The target is a type II toxin-antitoxin system RelE/ParE family toxin from Caulobacteraceae.

Target sequence: MKRRVVLARAVERDLVRLSDFLAGKSPQAARRSADAIKAAVRSLETFALRGRVTASDLRELNVDFGRDGYVIQYRVEPEIVLVLRISHALEDREP

Starting nanobody, numbered sequentially along the chain: QVQLAETGGGLVQPGGARTLSCAASESISSISAVGWYRQAPGKPRELVAEIPGAFLINYGDSLKGRFTISRDNAANTVNLQMNNLAPEDTALYYCNAILLRNGKVYNYWGQGTQVTVSS

Modelled complex:
Amino acid sequence: MKRRVVLARAVERDLVRLSDFLAGKSPQAARRSADAIKAAVRSLETFALRGRVTASDLRELNVDFGRDGYVIQYRVEPEIVLVLRISHALEDREP
Amino acid sequence: QVQLAETGGGLVQPGGARTLSCAASESISSISAVGWYRQAPGKPRELVAEIPGAFLINYGDSLKGRFTISRDNAANTVNLQMNNLAPEDTALYYCNAILLRNGKVYNYWGQGTQVTVSS
């Protein structure tokens, strides 16, 4: 069962913030981080239910990277996976 | 309500190229996802290319490399560059936009523009 993945506009700012943090330390790590996030987001097209349920229509998918990794917050609809936020695992996450 | 208007269709020779353009009634920077789909007679509508978000671009099967989707914020258009066209690319090409507003998903379609590839 395949769903179209759509990113909320807030995700663009999230990705810039996450990339800027790593780019100051290691441009290579920033690229690897972006690739890991991209792969996890794309996986939701086929495996939309792989993230844990956090509320009635909300899910979180952990992305392993470095010590703490990232969290993708998303919602599953009949034909769409809506990615709402992407944050570092230690960041405050609001719906 | 977002209105989408496609232009750029027409008759093209095999091996030729064509750029389709989709003008939106709202700023495309406020639209969450944009894409191009196509439907040939007797076939289901299929993905050609989409930008589901800032860094992702998806293409239909076997179209990557020949087709390129892009946003042009200055012109407020979503463009589809098609290269090395073949008769199997003949279809009605539709622009699509997804708007997220007040927690709801709104899905808008254009009327389509015909691309016909003939020898």

All structures here were computed, and every statement about binding rests on calculation rather than measurement.

## Step 1: E50N, A54I

In the nanobody's CDR2, Glu50 formed a salt bridge with the target's Arg4, and Ala54 rested against its Glu12. Mutating both cut predicted affinity sharply, leaving no reliable model of the complex. Asn cannot replace the negative charge, and Ile may have crowded Glu12, but their effects could not be separated.

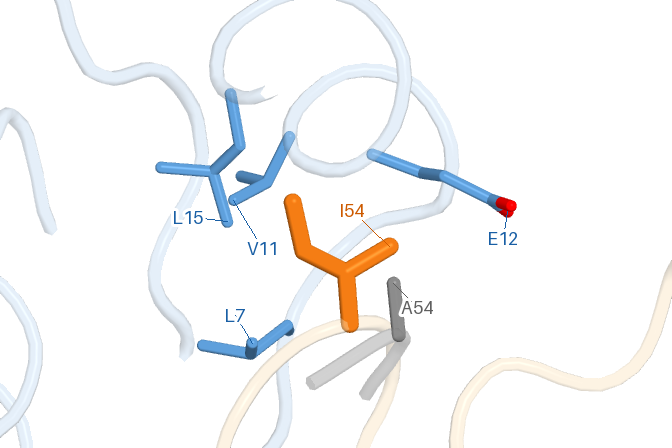
A54I overlaid on the earlier pose near Leu7, Glu12 and Leu15, with the old side chain gray, the new one orange and target residues blue. Throughout, dashed lines are the polar contacts of just the one model drawn; the text counts only contacts that most of the models share.

## Step 2: S30F, F55Y

Ser30 in CDR1 grazed the target's Arg9, while Phe55 in CDR2 lay against its Leu7, Leu15 and Lys38. The variant ranked lower than the start. Phe30 remained peripheral, Tyr55 shifted to target Leu15 and Val16, and binder Leu56 lost target Arg42. The added hydroxyl may have suited this largely hydrophobic patch poorly.

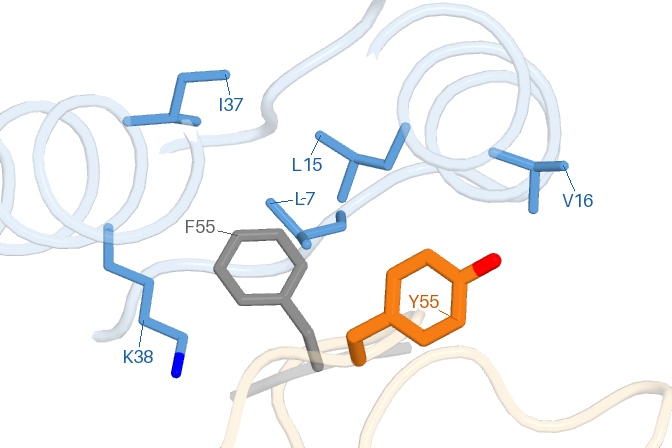
F55Y beside target Leu7, Leu15, Val16 and Lys38.

## Step 3: S30N, V105P

Ser30 was mutated along with CDR3's Val105, which skimmed the target's Arg75, Glu77, Ile80 and Leu82. Predicted affinity was essentially unchanged, so the start remained the running best. Pro105 settled against target Ile80 and Asn30 stayed marginal, while binder Leu56 again lost Arg42, possibly offsetting any gain.

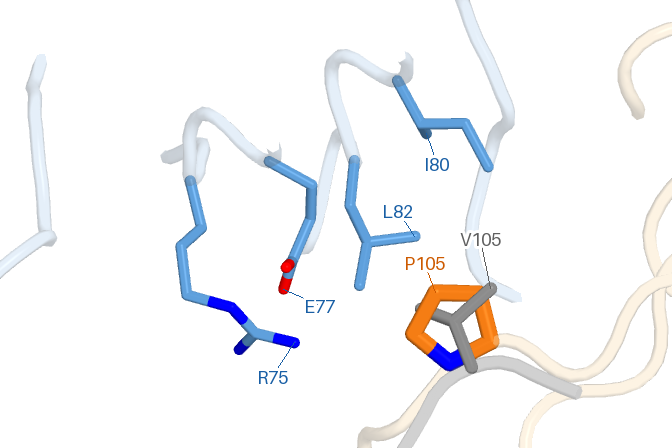
V105P among target Arg75, Glu77, Ile80 and Leu82.

## Step 4: P52V, N96L

Pro52 in CDR2 shared a backbone hydrogen bond with the target's Leu7, and Asn96 in CDR3 hydrogen-bonded to its Arg4. This pair ranked far lower and gave no dependable pose. Leucine's side chain cannot hydrogen-bond to arginine, which plausibly made N96L costly.

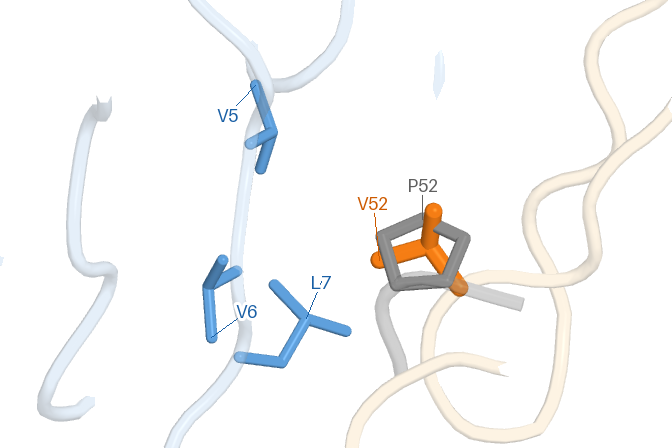
P52V next to target Val5, Val6 and Leu7.

## Step 5: P52E, A54K

Charged residues replaced Pro52, the backbone partner of target Leu7, and Ala54, which sat against target Glu12. Predicted affinity decreased steeply, and the binder could not be placed with confidence. Lys54 might have paired with Glu12, but Glu52 probably put a charge against a hydrophobic stretch of target strand.

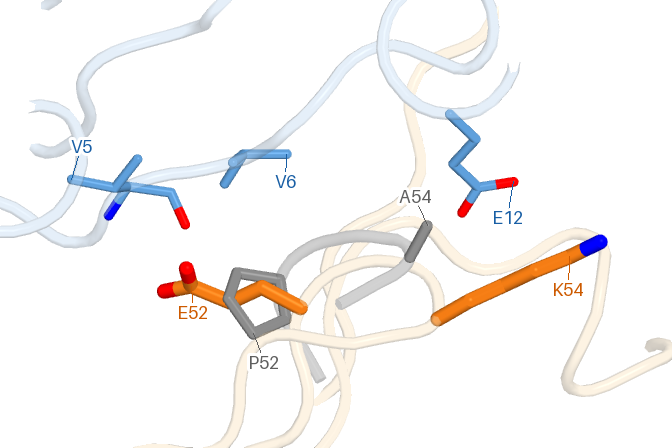
P52E and A54K near target Val5, Val6 and Glu12.

## Step 6: S29G, S32D

Both CDR1 serines made only glancing contact, Ser29 with the target's Arg9 and Ser32 with its Val6 through Arg9. The ranking held about level, and neither mutation was kept. Asp32 formed a salt bridge with Arg9 and binder Ser30 gained a backbone hydrogen bond to it, while binder Leu56 lost target Arg42. Exposed charge pairs often add little, since water competes for them.

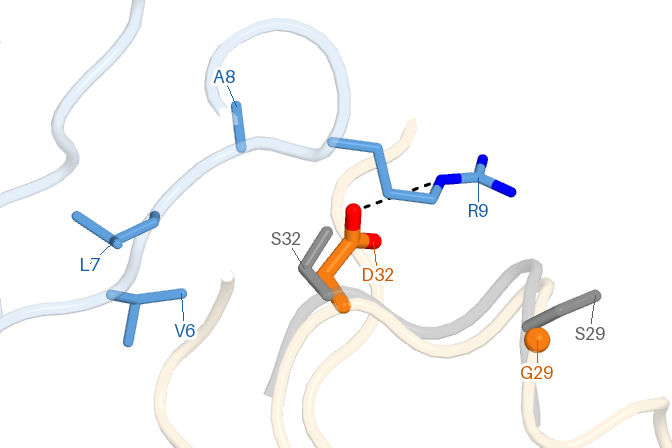
S32D and S29G alongside target Val6, Leu7, Ala8 and Arg9.

## Step 7: S30D, P52F, L56N

Ser30 lay at the rim and Pro52 against target Leu7, while CDR2's Leu56 covered the target's Leu7, Lys38, Val41 and Arg42. The triple mutant ranked far below the running best, with no trustworthy pose. A bulky ring at 52 or lost hydrophobic surface at 56 could each explain that.

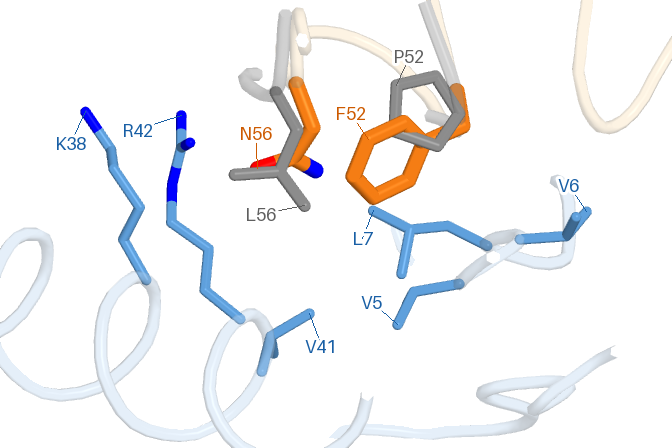
L56N and P52F overlaid on the earlier pose, near target Val5, Leu7, Lys38, Val41 and Arg42.

## Step 8: A33V, P52V, G103N

Ala33 in CDR1 contacted the target's Val6, while the backbones of Pro52 and CDR3's Gly103 hydrogen-bonded to its Leu7 and Arg75, respectively. Predicted affinity increased, making this the running best. Val33 kept Val6, Val52 nestled against target Val5 and Leu7, and Asn103 brushed target Arg75, Leu82 and Leu84. Binder Glu50 also drew near the like-charged target Glu45.

Better hydrophobic fit along the strand was the likely gain, though no mutation was isolated. Since Val52 was tolerated here, N96L became the stronger suspect in step 4.

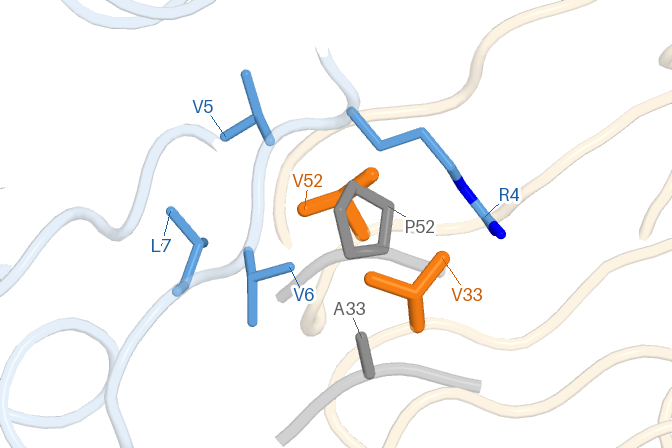
P52V and A33V along target Arg4, Val5, Val6 and Leu7.

## Step 9: I98R, V105M

In CDR3, Ile98 lay against the target's Arg4 and Val6, and Val105 now against its Ile80. A large decrease in predicted affinity followed, without a credible pose. Arg98 would have brought a positive charge beside Arg4, a likelier problem than the still hydrophobic Met105.

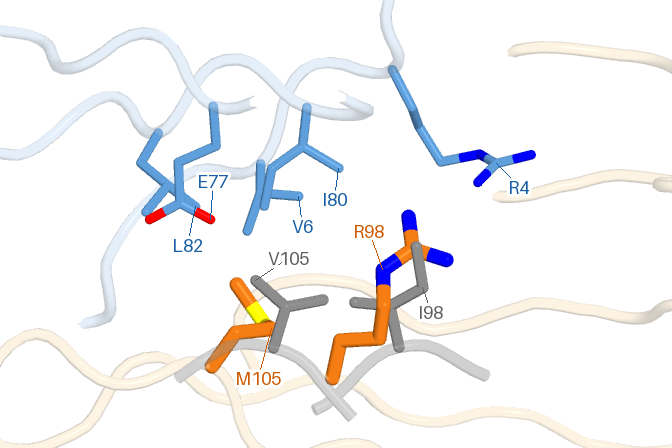
I98R and V105M near target Arg4, Val6, Ile80 and Leu82.

## Step 10: S29G, E50F

Ser29 had no stable target contact, whereas Glu50 paired with the target's Arg4 while sitting near its Glu45. The variant ranked much lower, and its placement was unreliable. S29G had been tolerated in step 6, pointing to E50F. As in step 1, the salt bridge apparently mattered more than any repulsion from Glu45.

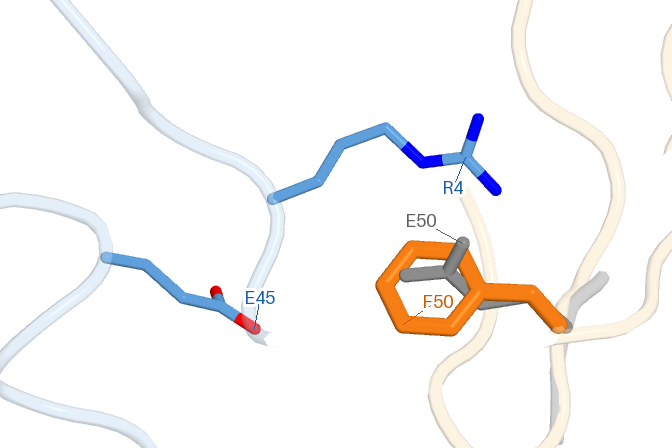
E50F overlaid on the earlier pose, with target Arg4 and Glu45.

## Step 11: A54H, F55Q, L100V

Ala54 now had no consistent partner. Phe55 contacted the target's Leu7, Leu15, Ile37, Lys38 and Val41, and CDR3's Leu100 its Val6, Ala8 and Leu82. Predicted affinity fell heavily. His54 reached target Glu12 and binder Ser32 hydrogen-bonded to Leu7's backbone, but Gln55 merely grazed Lys38 and Val100 retained only Leu82. The lost hydrophobic burial probably outweighed those gains.

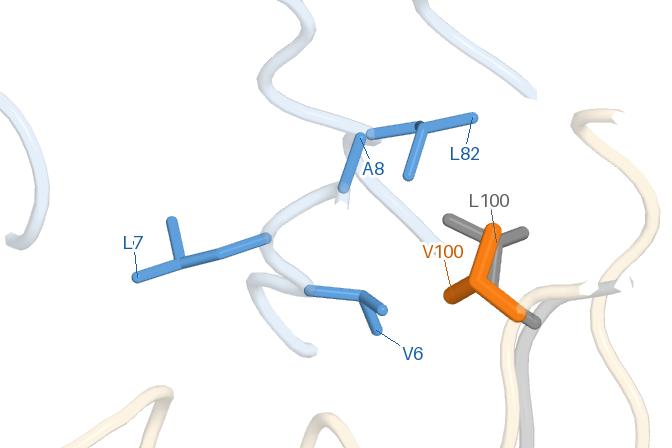
L100V beside target Val6, Ala8 and Leu82.

## Step 12: V33A, F55W

Val33, against the target's Val6, reverted to alanine, and Phe55, in the patch around its Leu7 and Leu15, was enlarged. The design ranked lower. Trp55 kept the same partners, while Ala33 only skimmed target Arg4 and Val6. Looser packing at 33 or excess bulk at 55 may have been responsible.

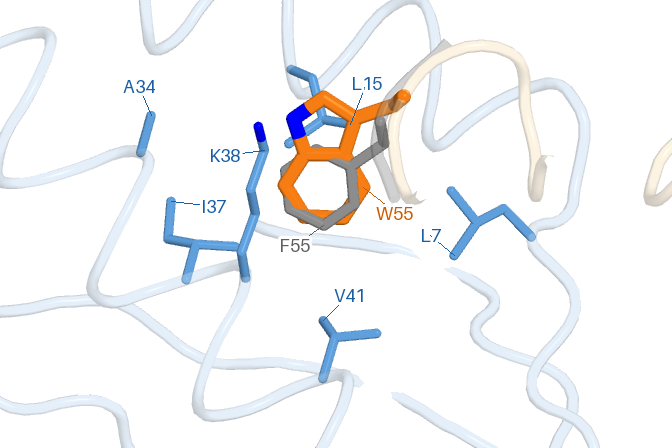
F55W among target Leu7, Leu15, Ile37, Lys38 and Val41.

## Step 13: S30T, S32R, V105K

Ser30 lightly touched the target's Arg9, Ser32 its Val6 and Leu7, and Val105 rested on its Ile80. Predicted affinity decreased. Thr30 and Lys105 kept their predecessors' partners. Arg32 lay against Val6 and formed a salt bridge with target Glu12, but also approached Arg9. That repulsion, or a charge beside Ile80, could have outweighed the bridge.

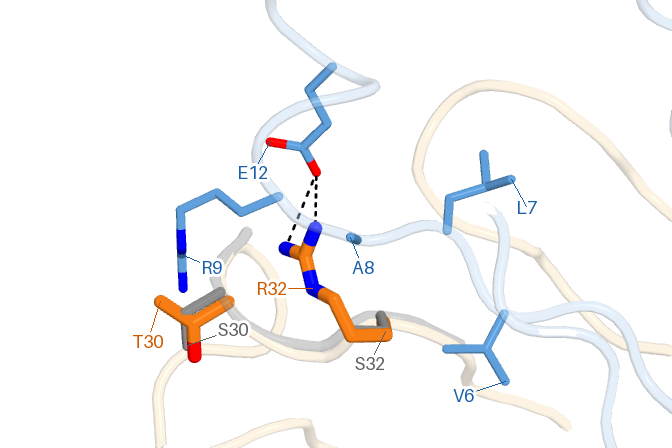
S32R and S30T near target Val6, Arg9 and Glu12.

## Step 14: F55Y, L100G

Phe55 occupied the target's Leu7 and Leu15 patch, and Leu100 spanned its Val6, Ala8 and Leu82. Changing both sent the design far down the ranking, with no convincing pose. Tyr55 had featured in a milder decrease in step 2, so deleting the Leu100 side chain probably added to the damage.

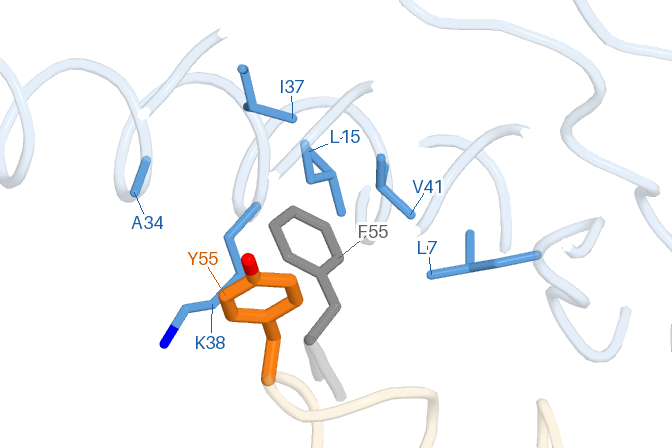
F55Y facing target Leu7, Leu15, Ile37, Lys38 and Val41.

## Step 15: F55D, L56F

Phe55 filled its hydrophobic patch, while neighboring Leu56 now rested only on the target's Lys38. Predicted affinity went down. Asp55 formed a salt bridge with Lys38, and Phe56 moved onto target Leu7, Leu15, Lys38 and Val41. Binder Ala54 gained a backbone hydrogen bond to target Glu12, but binder Val52 lost target Val5. The relocated ring seemingly compensated only in part.

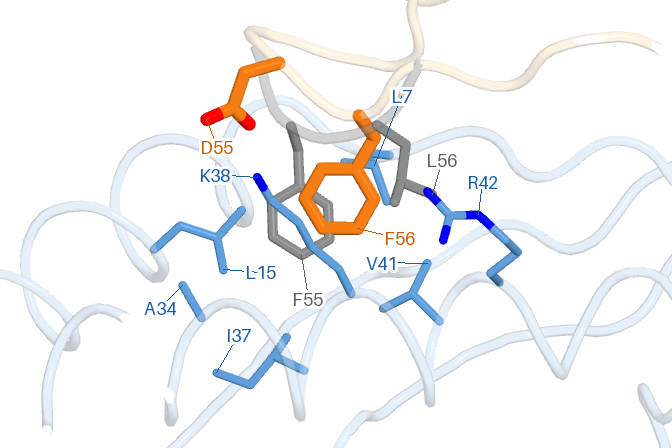
L56F and F55D near target Leu7, Leu15, Lys38 and Val41.

## Step 16: A54S, F55L

Ala54 lacked a steady contact, and Phe55 lay among the target's Leu7, Leu15, Ile37, Lys38 and Val41. Predicted affinity increased greatly, giving a new running best. Ser54 hydrogen-bonded to target Glu12 through both backbone and side chain, and Leu55 kept all of phenylalanine's partners. A small donor beside a more compact hydrophobic residue probably fitted the helices better, although neither was tested alone.

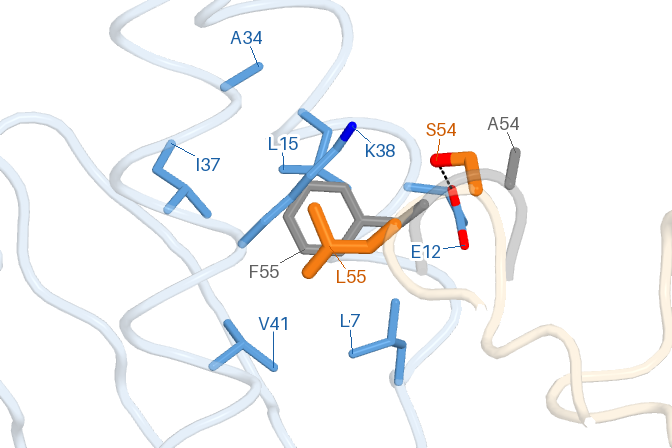
F55L and A54S with target Leu7, Glu12, Leu15, Lys38 and Val41.

## Step 17: S32A, V105P

Ser32 brushed the target's Val6 and Leu7, and Val105 contacted its Ile80. This variant ranked higher and became the running best. Ala32 and Pro105 kept those partners, while binder Leu100 regained contact with Val6. The contacts explained little, and because V105P had been part of a neutral pair in step 3, the gain may have depended on Ala32 or the intervening mutations.

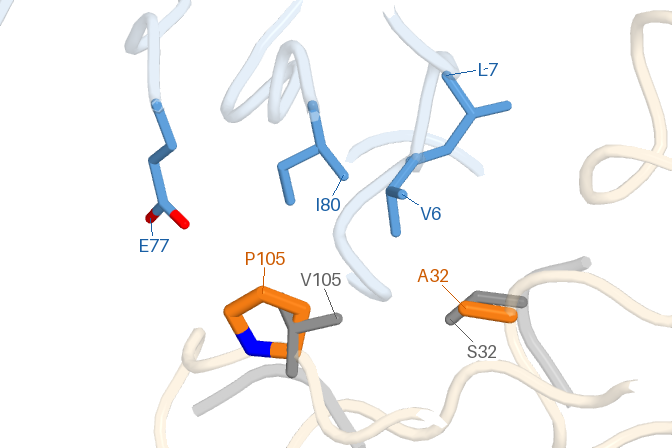
V105P and S32A with target Val6, Leu7, Glu77 and Ile80.

## Step 18: S30N, I31L, I57T

In CDR1, Ser30 grazed the target's Arg9 and Ile31 had no lasting contact; CDR2's Ile57 just reached target Arg42. Predicted affinity hardly moved, and the mutations were dropped. The replacements were equally peripheral, which probably explained the indifference.

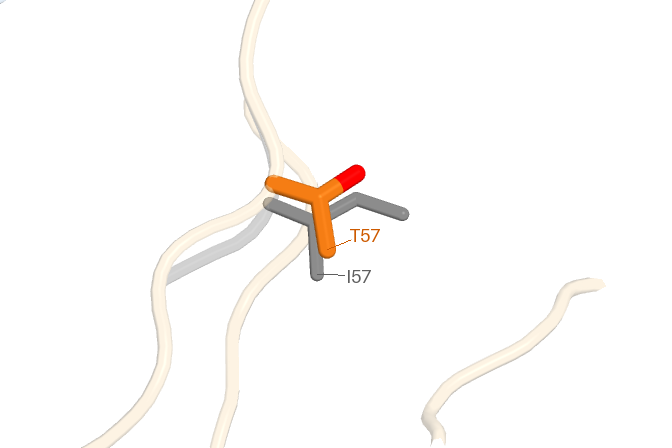
I57T, with no target residue close enough to be drawn.

## The design and its target

The best design came from step 17 and carried S32A, A33V, P52V, A54S, F55L, G103N and V105P. It ranked far higher than the start, with a confidently predicted interface.

Final sequence: QVQLAETGGGLVQPGGARTLSCAASESISSIAVVGWYRQAPGKPRELVAEIVGSLLINYGDSLKGRFTISRDNAANTVNLQMNNLAPEDTALYYCNAILLRNNKPYNYWGQGTQVTVSS

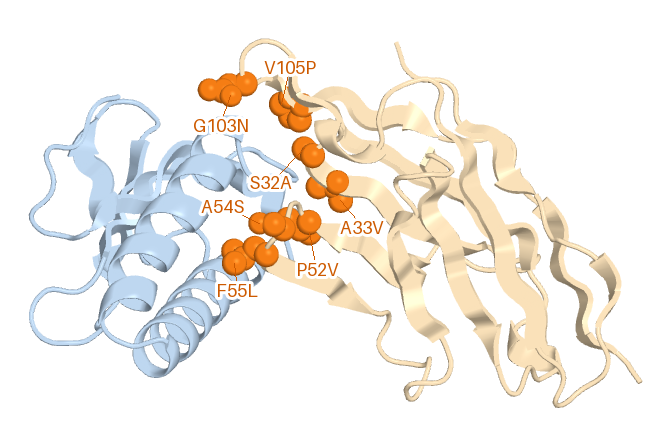
The final complex, with the target pale blue, the binder pale orange and side chains that differ from the start as orange spheres.

The predictions favored surrounding the target's Arg4 with an acid at binder position 50 and hydrogen-bonding partners at Tyr37 and Asn96. They favored aliphatic residues along the adjoining strand: Val33, Ile98 and Leu100 over target Val6, and Val52 against target Val5 and Leu7.

On the helices, the preferred arrangement was a small donor, Ser54, for target Glu12, and leucines at 55 and 56 for the surface around target Leu15, Lys38 and Val41. Binder Asn58 hydrogen-bonded to target Arg42 and Glu45. In CDR3, Asn103 and Pro105 covered target Leu82 and Ile80, with the Asn103 backbone bonded to target Arg75.

Although mutations always came in groups, the predictions argued against removing Arg4's polar partners, adding positive charge near target Arg4 or Arg9, shortening Leu100, placing charge or a large ring at 52, and using polar or larger residues at 55.